Reading a Nanobody Interface on a GntR Regulator

A leucine stands out on one helix of this site, an oily side chain among charged arginines. The target is a GntR-family DNA-binding transcriptional regulator from Actinomycetes, or possibly one domain of it. Every structure and binding effect described here is a computational prediction, not a measurement.

Target sequence: MPRVTLVPNIRPVHLPEARQAIPHVHAYLRECILDGTLKPGTKLSQVSLARQLGISRTPLREVLRMLQEEGLVEIEPNQRTRVAGLDPQELDDIYATRILQETLALSMTIGGFGSGLRDEAERLLATLRAAAKDGDFTAWFAAHGDYHRLLTSGAGEAMQRRLRVLADRTIRYIRIYQLSEPDDWQTVGDEEHARILEALVAGDERAALSGMGRHLARTALRVLGDCAPDYAPVAVPHALALIDRD

Starting nanobody: QVQLVESGGGLVQTGGSLRLSCAASGRFFEFLNVGWFRQAPGKEREFVSSIRFDGSKTFYANSVKGRFTISRDNAKNTVYLQMNSLKAEDTAVYYCAASNRGSVRLIGPSYYDYWGQGTQVTVSS

Backbone model:
């Protein structure tokens, strides 16, 4: 048998039918990329992956194309595929945009923040804390996303859609780098989420907007420091200064 | 702009202790990493220790590891360097510096954008 260069940490998937191969393999590989099982820059040999996954190359090519459209893999000129690298300038720009747009959306939410939204926000924070205690990071990220979406729910639908796209583009950076470090990010993040909610309940718009902006900035700067130690952030500091004018 | 002012230097005997403070004024100091550097006469500034903006990571030069402890209090906009078991070779002007770059392992002075004026530490036998 010829030597086969295996893709690290990939296990066979059990597929009941061939028609289900694409969505099943897509979900599996996407999760592997997002949780760091497949690290940035990992070569994704189509021959090796097909063998390891127990599928033919045709459905695998479609899965890789879907991952490319999502920004999770790169296809090079010679058809070689790799897990997409990390781009610190892109991350800086995305978080700066999120700071400005999420604080705008939060300001549009404050006026309608009543007991129903308060109760749901408290439920989501309790869910976050339980997931953190259990080490269930998939549940944590889902509840975290729902919390941010609740706090931006007063914005128009087009703005909410753009915010979701931006947030999705940052998920792999957070999952790869936050999970590989000491677990103080959960404690600090929880305190920040709670302070934002306290400000909303008190009707303190300035505190809520500053709290959200500082929360996003802290997250960005931690990830940038871990993934690009020589990079000097530009966009995030500008965005923070614009929303925190004291 | 952040302005940094060191204090706590002085004359101390070998084996003694000093605590340096770096007080910051200006905005967003809680998002800057802080390093301590020192410079003896005729020598280049050398890295001593650094601390991440959120206090979660620290880094030490080998010559001071185990003897020096860096800490920060962001509510007071202040970083501390506790120096124990001082040796003659610790004699230098000590500088506090701040960087918007994220790693505590950046030991080159060129990575730091804000600098204090320095405080003299003299260790005598």
């Amino acid at each position: 048998m010829p030597r086969v260069t295996l893709v690290p940490n990939i296990r066979p998937v059990h597929l009941p039918e061939a028609r289900q191969a694409i969505p099943h393999v897509h979900a599996y590989l996407r999760e592997c990329i997002l949780d760091g099982t497949l690290k940035p820059g990992t070569k994704l040999s189509q021959v090796s992956l097909a063998r390891q996954l127990g599928i033919s190359r045709t459905p695998l090519r479609e899965v890789l194309r879907m991952l490319q459209e999502e920004g999770l893999v790169e296809i090079e000129p010679n058809q070689r595929t790799r897990v997409a690298g990390l781009d610190p300038q892109e991350l800086d720009d995305i978080y700066a945009t999120r700071i400005l747009q999420e604080t705008l959306a939060l300001s549009m939410t404050i006026g309608g923040f009543g007991s129903g939204l308060r109760d749901e926000a408290e439920r989501l924070l309790a869910t976050l804390r339980a997931a953190a205690k259990d080490g269930d990071f998939t549940a944590w990220f889902a509840a975290h996303g729902d919390y941010h979406r609740l706090l931006t729910s007063g914005a128009g639908e087009a703005m909410q859609r753009r915010l979701r796209v931006l947030a999705d583009r940052t998920i792999r950076y957070i999952r790869i780098y936050q999970l590989s470090e000491p677990d103080d990010w959960q404690t600090v993040g929880d305190e920040e989420h709670a302070r934002i909610l306290e400000a909303l309940v008190a009707g303190d718009e300035r505190a809520a907007l500053s709290g959200m902006g500082r929360h996003l900035a802290r997250t960005a700067l931690r990830v940038l420091g871990d993934c690009a130690p020589d990079y000097a952030p530009v966009a995030v500091p500008h965005a923070l200064a614009l929303i925190d004018r004291d | 702009q952040v302005q940094l002012v060191e204090s706590g230097g002085g004359l101390v005997q070998t084996g003694g202790s000093l605590r340096l403070s770096c007080a910051a004024s200006g905005r967003f100091f809680e998002f800057l990493n802080v390093g301590w550097f020192r410079q003896a006469p005729g020598k280049e500034r050398e890295f001593v220790s650094s601390i991440r903006f959120d206090g979660s990571k620290t880094f030490y030069a080998n010559s001071v590891k185990g003897r020096f402890t860096i800490s920060r209090d962001n509510a007071k906009n202040t970083v501390y360097l506790q120096m124990n078991s001082l040796k003659a070779e610790d004699t230098a002007v000590y500088y506090c510096a701040a960087s918007n770059r994220g790693s505590v392992r950046l030991i080159g002075p060129s990575y730091y954008d804000y600098w204090g004026q320095g405080t003299q530490v003299t260790v005598s036998s």

Numbering runs sequentially along each chain, with no antibody scheme. The binder's CDR1 lies against target helices around that leucine, Leu221. CDR2 faces the target's Arg222 and Asp226, and CDR3 meets its loop from Pro229 to Pro233. Each variant changes the binder and is compared with the parent, the best design so far.

Problem: How would Lys57 to Arg with Gly102 to Ala change the interaction?

Solution: It is predicted to weaken it, so the parent stays. In CDR2, Arg57 keeps lysine's salt bridges to target Glu181 and Asp226. In CDR3, Ala102 rests on target Leu224 and Gly225, where glycine made only glancing contact. The binder's Arg52 trades packing on Arg222 for a bridge to Glu181, and its Asn100 loses a hydrogen bond to the Pro233 backbone. Neither substitution can be blamed individually.

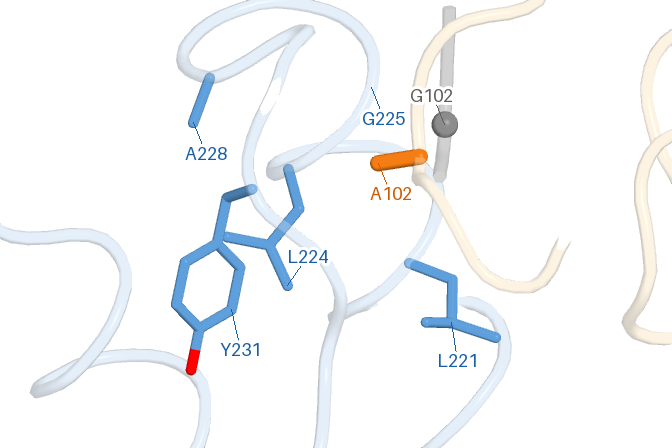
Gly102 to Ala, with the old residue gray, the new orange, and target residues including Leu224 and Gly225 blue. These views use one predicted model apiece and draw its polar contacts as dashes; a bond that most other predictions lack is treated as absent in the text.

Problem: How should Ser103 to Asn with Leu106 to Asn rank against the parent?

Solution: Above it in predicted binding, and both substitutions carry forward. Asn103 retains serine's contact with target Pro229, while Asn106 leaves that proline and just brushes Asp230. The binder's Gly102 gains a backbone hydrogen bond to Pro229, although Lys57 loses its bridge to Glu181. CDR3 may sit better against the loop, but the credit cannot be divided.

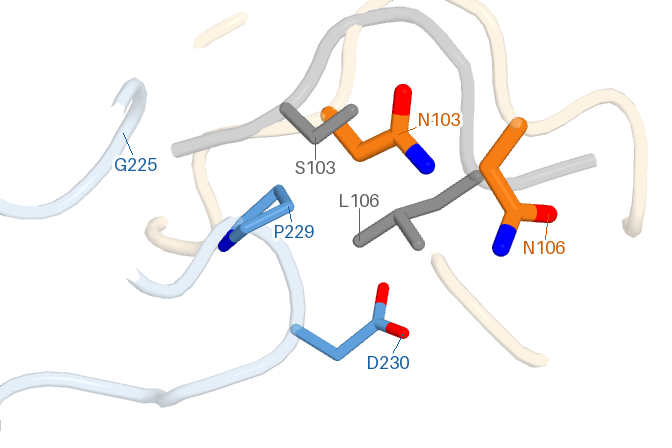
Ser103 to Asn and Leu106 to Asn near target Pro229 and Asp230.

Problem: Suppose we introduce Asn100 to Val and Arg101 to Tyr. What happens to binding?

Solution: Predicted binding falls sharply, with no reliable docked arrangement, and we keep the parent. There, Asn100 hydrogen-bonds to the target's Pro233 backbone and Arg101 lies along Asp230, Tyr231 and Ala232. Valine's side chain cannot hydrogen-bond, and tyrosine removes a positive charge beside an aspartate. Either could matter.

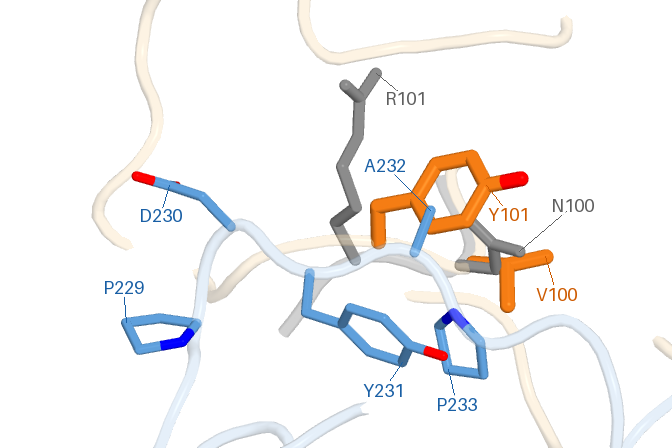
Asn100 to Val and Arg101 to Tyr, laid onto the parent's pose by target Asp230, Ala232 and Pro233.

Problem: Does Phe31 to Pro help or harm?

Solution: It harms predicted binding greatly and is dropped. This CDR1 ring lies against target Arg214, Ala217, Arg218, Leu221 and Leu240, whereas proline reaches only Pro237. The binder's Phe28 also shifts from Leu240 and Asp244 toward Pro237, and Arg27 loses its hydrogen bond to the Asp244 backbone. Proline probably both empties the patch and distorts the loop.

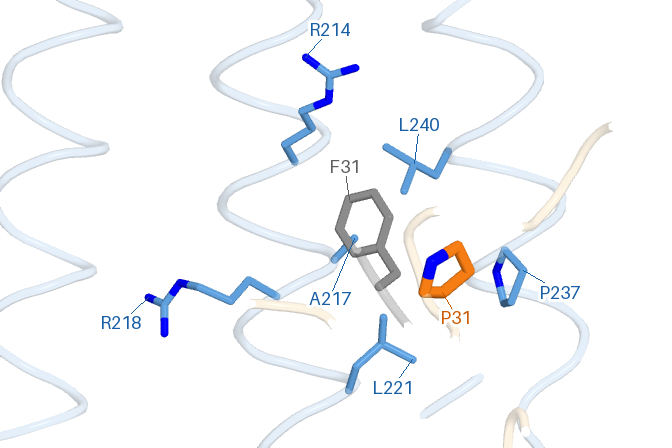
Phe31 to Pro with target Arg214, Leu221, Pro237 and Leu240.

Problem: Would Phe53 to Trp with Asp54 to Glu tighten or loosen the grip?

Solution: Likely neither: predicted binding is about level, and the parent stands. Phe53 touches target Arg218, Leu221 and Arg222, while tryptophan keeps only Leu221. Glu54 preserves the salt bridge to Arg222 and adds packing against it. Retaining an aromatic ring and an acid may suffice, or gains and losses may cancel.

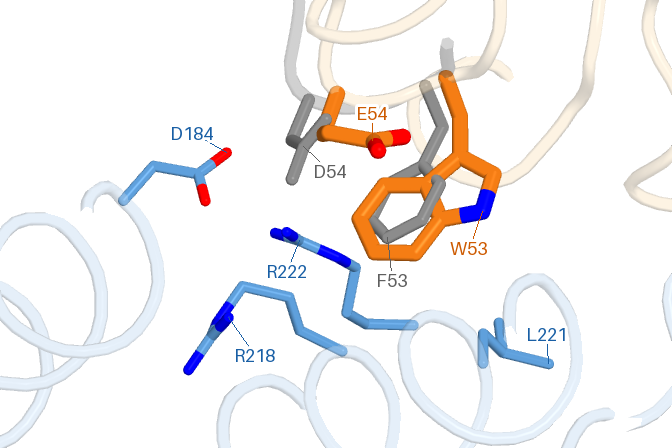
Phe53 to Trp and Asp54 to Glu beside target Arg218, Leu221 and Arg222.

Problem: What is the effect of Phe31 to Lys on affinity?

Solution: Computed affinity drops steeply, no convincing complex emerges, and the variant is set aside. The ring covered target Ala217, Leu221 and Leu240. Lysine would bring a charge onto that nonpolar surface, close to the like charges of Arg214 and Arg218, which plausibly explains the result.

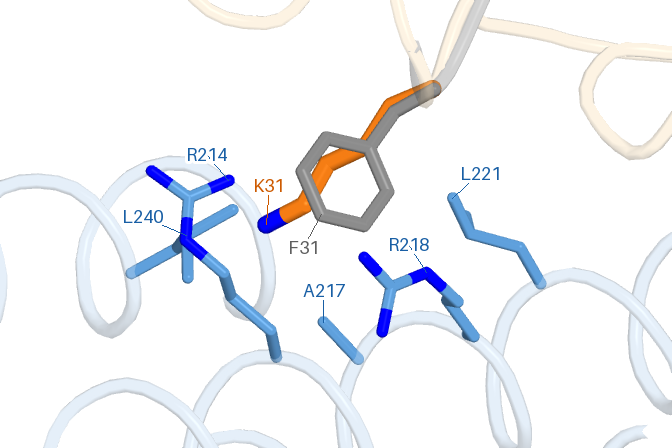
Phe31 to Lys, placed on the parent's pose among target Arg214, Arg218 and Leu221.

Problem: How would Tyr111 to Phe change the interaction?

Solution: The prediction is a weaker interaction, so tyrosine stays. In the parent, this CDR3 residue hydrogen-bonds to the backbone of target Pro229, while phenylalanine merely grazes Asp230. Only a hydroxyl is removed, which suggests that its hydrogen bond is useful.

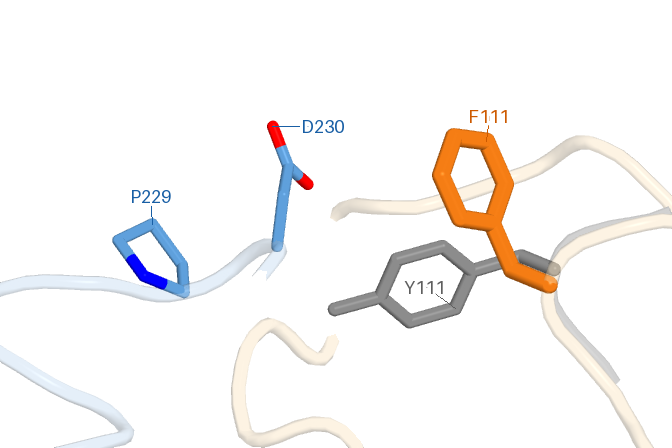
Tyr111 to Phe near target Pro229 and Asp230.

Problem: Where should Phe53 to Trp with Asn100 to Met rank?

Solution: Far below the parent in predicted binding, so neither is kept. Trp53 now touches only target Arg222, giving up Arg218 and Leu221. Met100 replaces the hydrogen bond to Pro233 with packing on Pro233 and Pro237. Because tryptophan was tolerated earlier, suspicion falls on methionine, though tryptophan then had Glu54 beside it and sat differently.

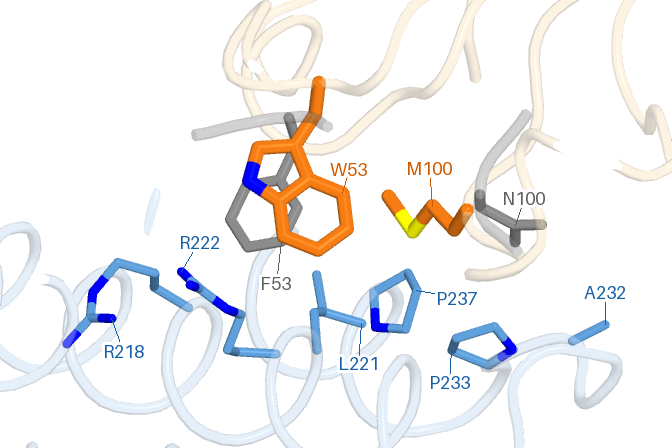
Phe53 to Trp and Asn100 to Met with target Arg222, Pro233 and Pro237.

Problem: If we introduce Phe31 to Gln, what happens to binding?

Solution: It is expected to decrease greatly, and the parent remains. The variant finds no dependable pose. Glutamine is uncharged, so repulsion alone cannot explain this position. More likely, target Leu221, Leu240 and the arginine stems favor a broad nonpolar face.

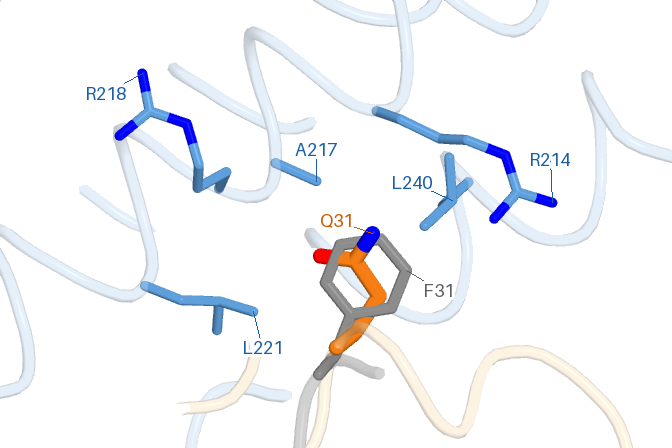
Phe31 to Gln with target Arg218, Leu221 and Leu240.

Problem: Does Phe28 to Leu with Asp54 to Ala help or harm?

Solution: It does severe predicted harm and is discarded, with the binder's placement left uncertain. The parent's Phe28 rests on target Leu240, Ala241 and Asp244, and its Asp54 pairs with Arg222. Leucine offers less surface and alanine cannot form the salt bridge, but we cannot separate these costs.

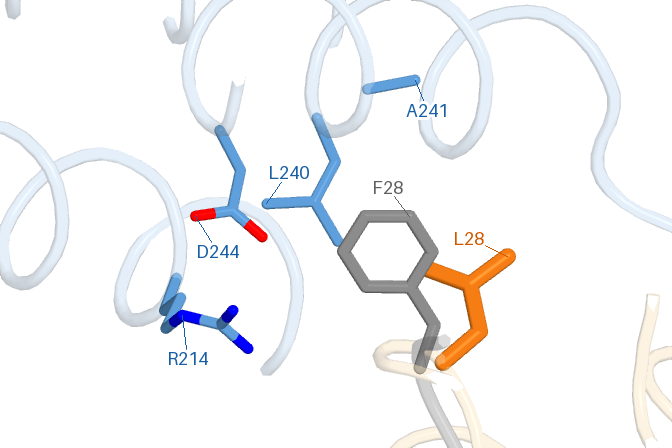
Phe28 to Leu, overlaid on the parent's pose near target Leu240, Ala241 and Asp244.

Problem: Would Phe31 to Lys with Asn103 to Val tighten or loosen the grip?

Solution: The modelled grip loosens drastically, with no trustworthy pose, and the parent is unchanged. Lysine again removes the ring from the target's Leu221 patch, while valine replaces an asparagine lying against Pro229. Lys31 alone fares similarly, so we learn little about valine.

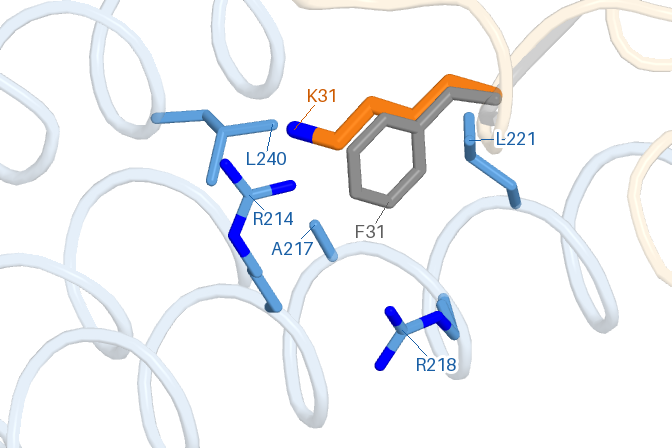
Phe31 to Lys, superimposed on the parent's pose by target Arg214, Arg218 and Leu221.

Problem: How do Arg52 to Phe and Phe53 to Tyr affect affinity?

Solution: Predicted affinity decreases heavily, no clear binding mode appears, and both are dropped. The parent's Arg52 sits near target Arg222, so removing its charge might seem attractive. Yet it also faces Asp226, its salt-bridge partner in the starting design, and tyrosine adds a hydroxyl to the ring against Leu221. The contacts do not settle the cause.

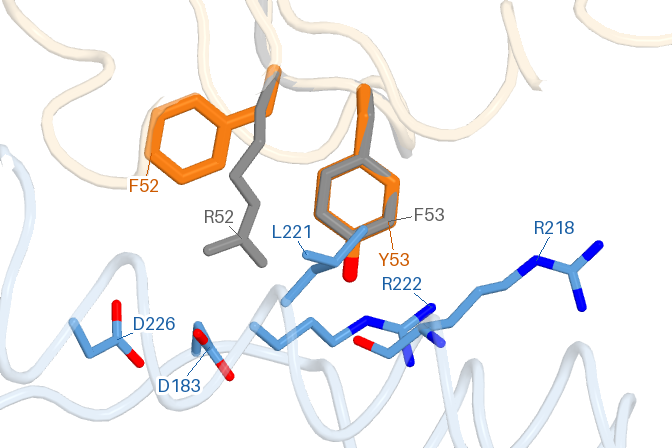
Arg52 to Phe and Phe53 to Tyr, laid onto the parent's pose near target Leu221, Arg222 and Asp226.

Problem: How would Gly102 to Leu change the interaction?

Solution: It is predicted to strengthen it greatly, and this becomes the parent. Where glycine offered a backbone hydrogen bond to Pro229, leucine packs against target Leu224, Gly225 and Pro233, apparently filling space between helix and loop. The binder's Arg52 gains a hydrogen bond to the Gly225 backbone, and Asn103 one to Asp230. Asn100 loses its bond to Pro233, so that bond seems dispensable. The earlier alanine did not reach Pro233 and came with another substitution.

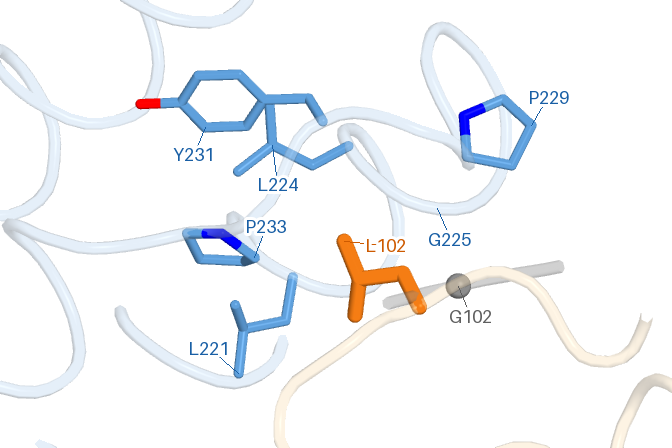
Gly102 to Leu with target Leu224, Gly225 and Pro233.

Problem: How should Phe31 to Ala with Phe53 to Val rank?

Solution: Far below the parent in computed binding, with no credible pose, so neither carries forward. Both rings touch target Leu221, and Phe53 also rests on Arg222. The smaller side chains probably leave this surface uncovered, though their separate effects are unknown.

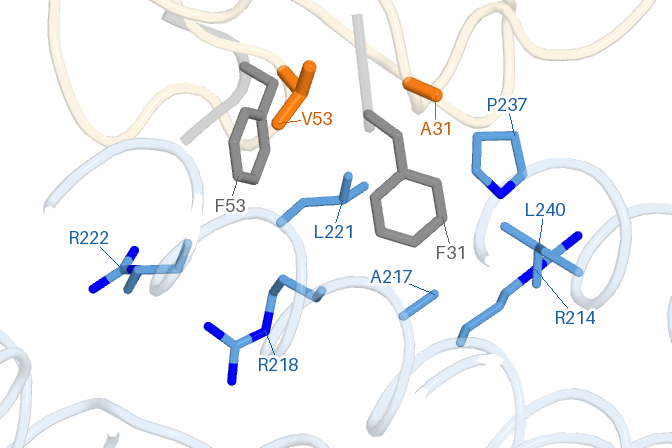
Phe31 to Ala and Phe53 to Val around target Leu221 and Arg222.

The best design overall combines Gly102 to Leu, Ser103 to Asn and Leu106 to Asn. It ranks far above the start in predicted binding, with a confidently modelled interface.

Final nanobody: QVQLVESGGGLVQTGGSLRLSCAASGRFFEFLNVGWFRQAPGKEREFVSSIRFDGSKTFYANSVKGRFTISRDNAKNTVYLQMNSLKAEDTAVYYCAASNRLNVRNIGPSYYDYWGQGTQVTVSS

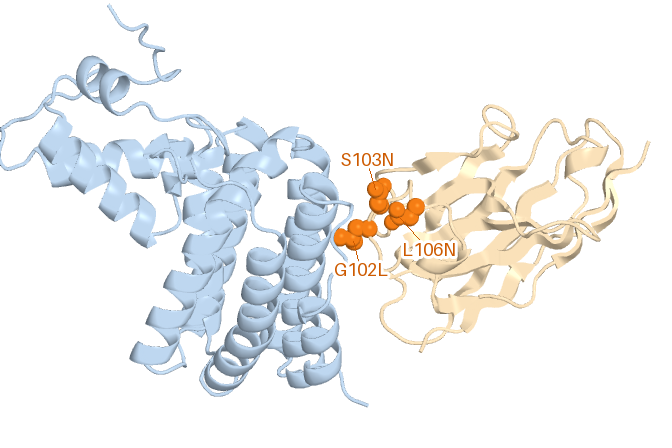
The final complex, with the target pale blue, the binder pale orange, and side chains differing from the start as orange spheres.

What does this target want? The predictions most clearly favor phenylalanine at binder position 31, covering target Leu221 and Leu240, and leucine at 102, against Leu224, Gly225 and Pro233. They also favor tyrosine over phenylalanine at 111. Paired substitutions give softer support for aromatic rings at 28 and 53, an acid at 54 facing Arg222, Arg52 facing Asp226, and polar residues at 100, 101, 103 and 106. At the rim, the binder's Arg27 pairs with Asp244 and Asp246, and its Glu30 with Arg214, though neither was varied. Above all, the predictions favor avoiding proline, charged or polar side chains at 31, and keeping the rings over Leu221 from shrinking together.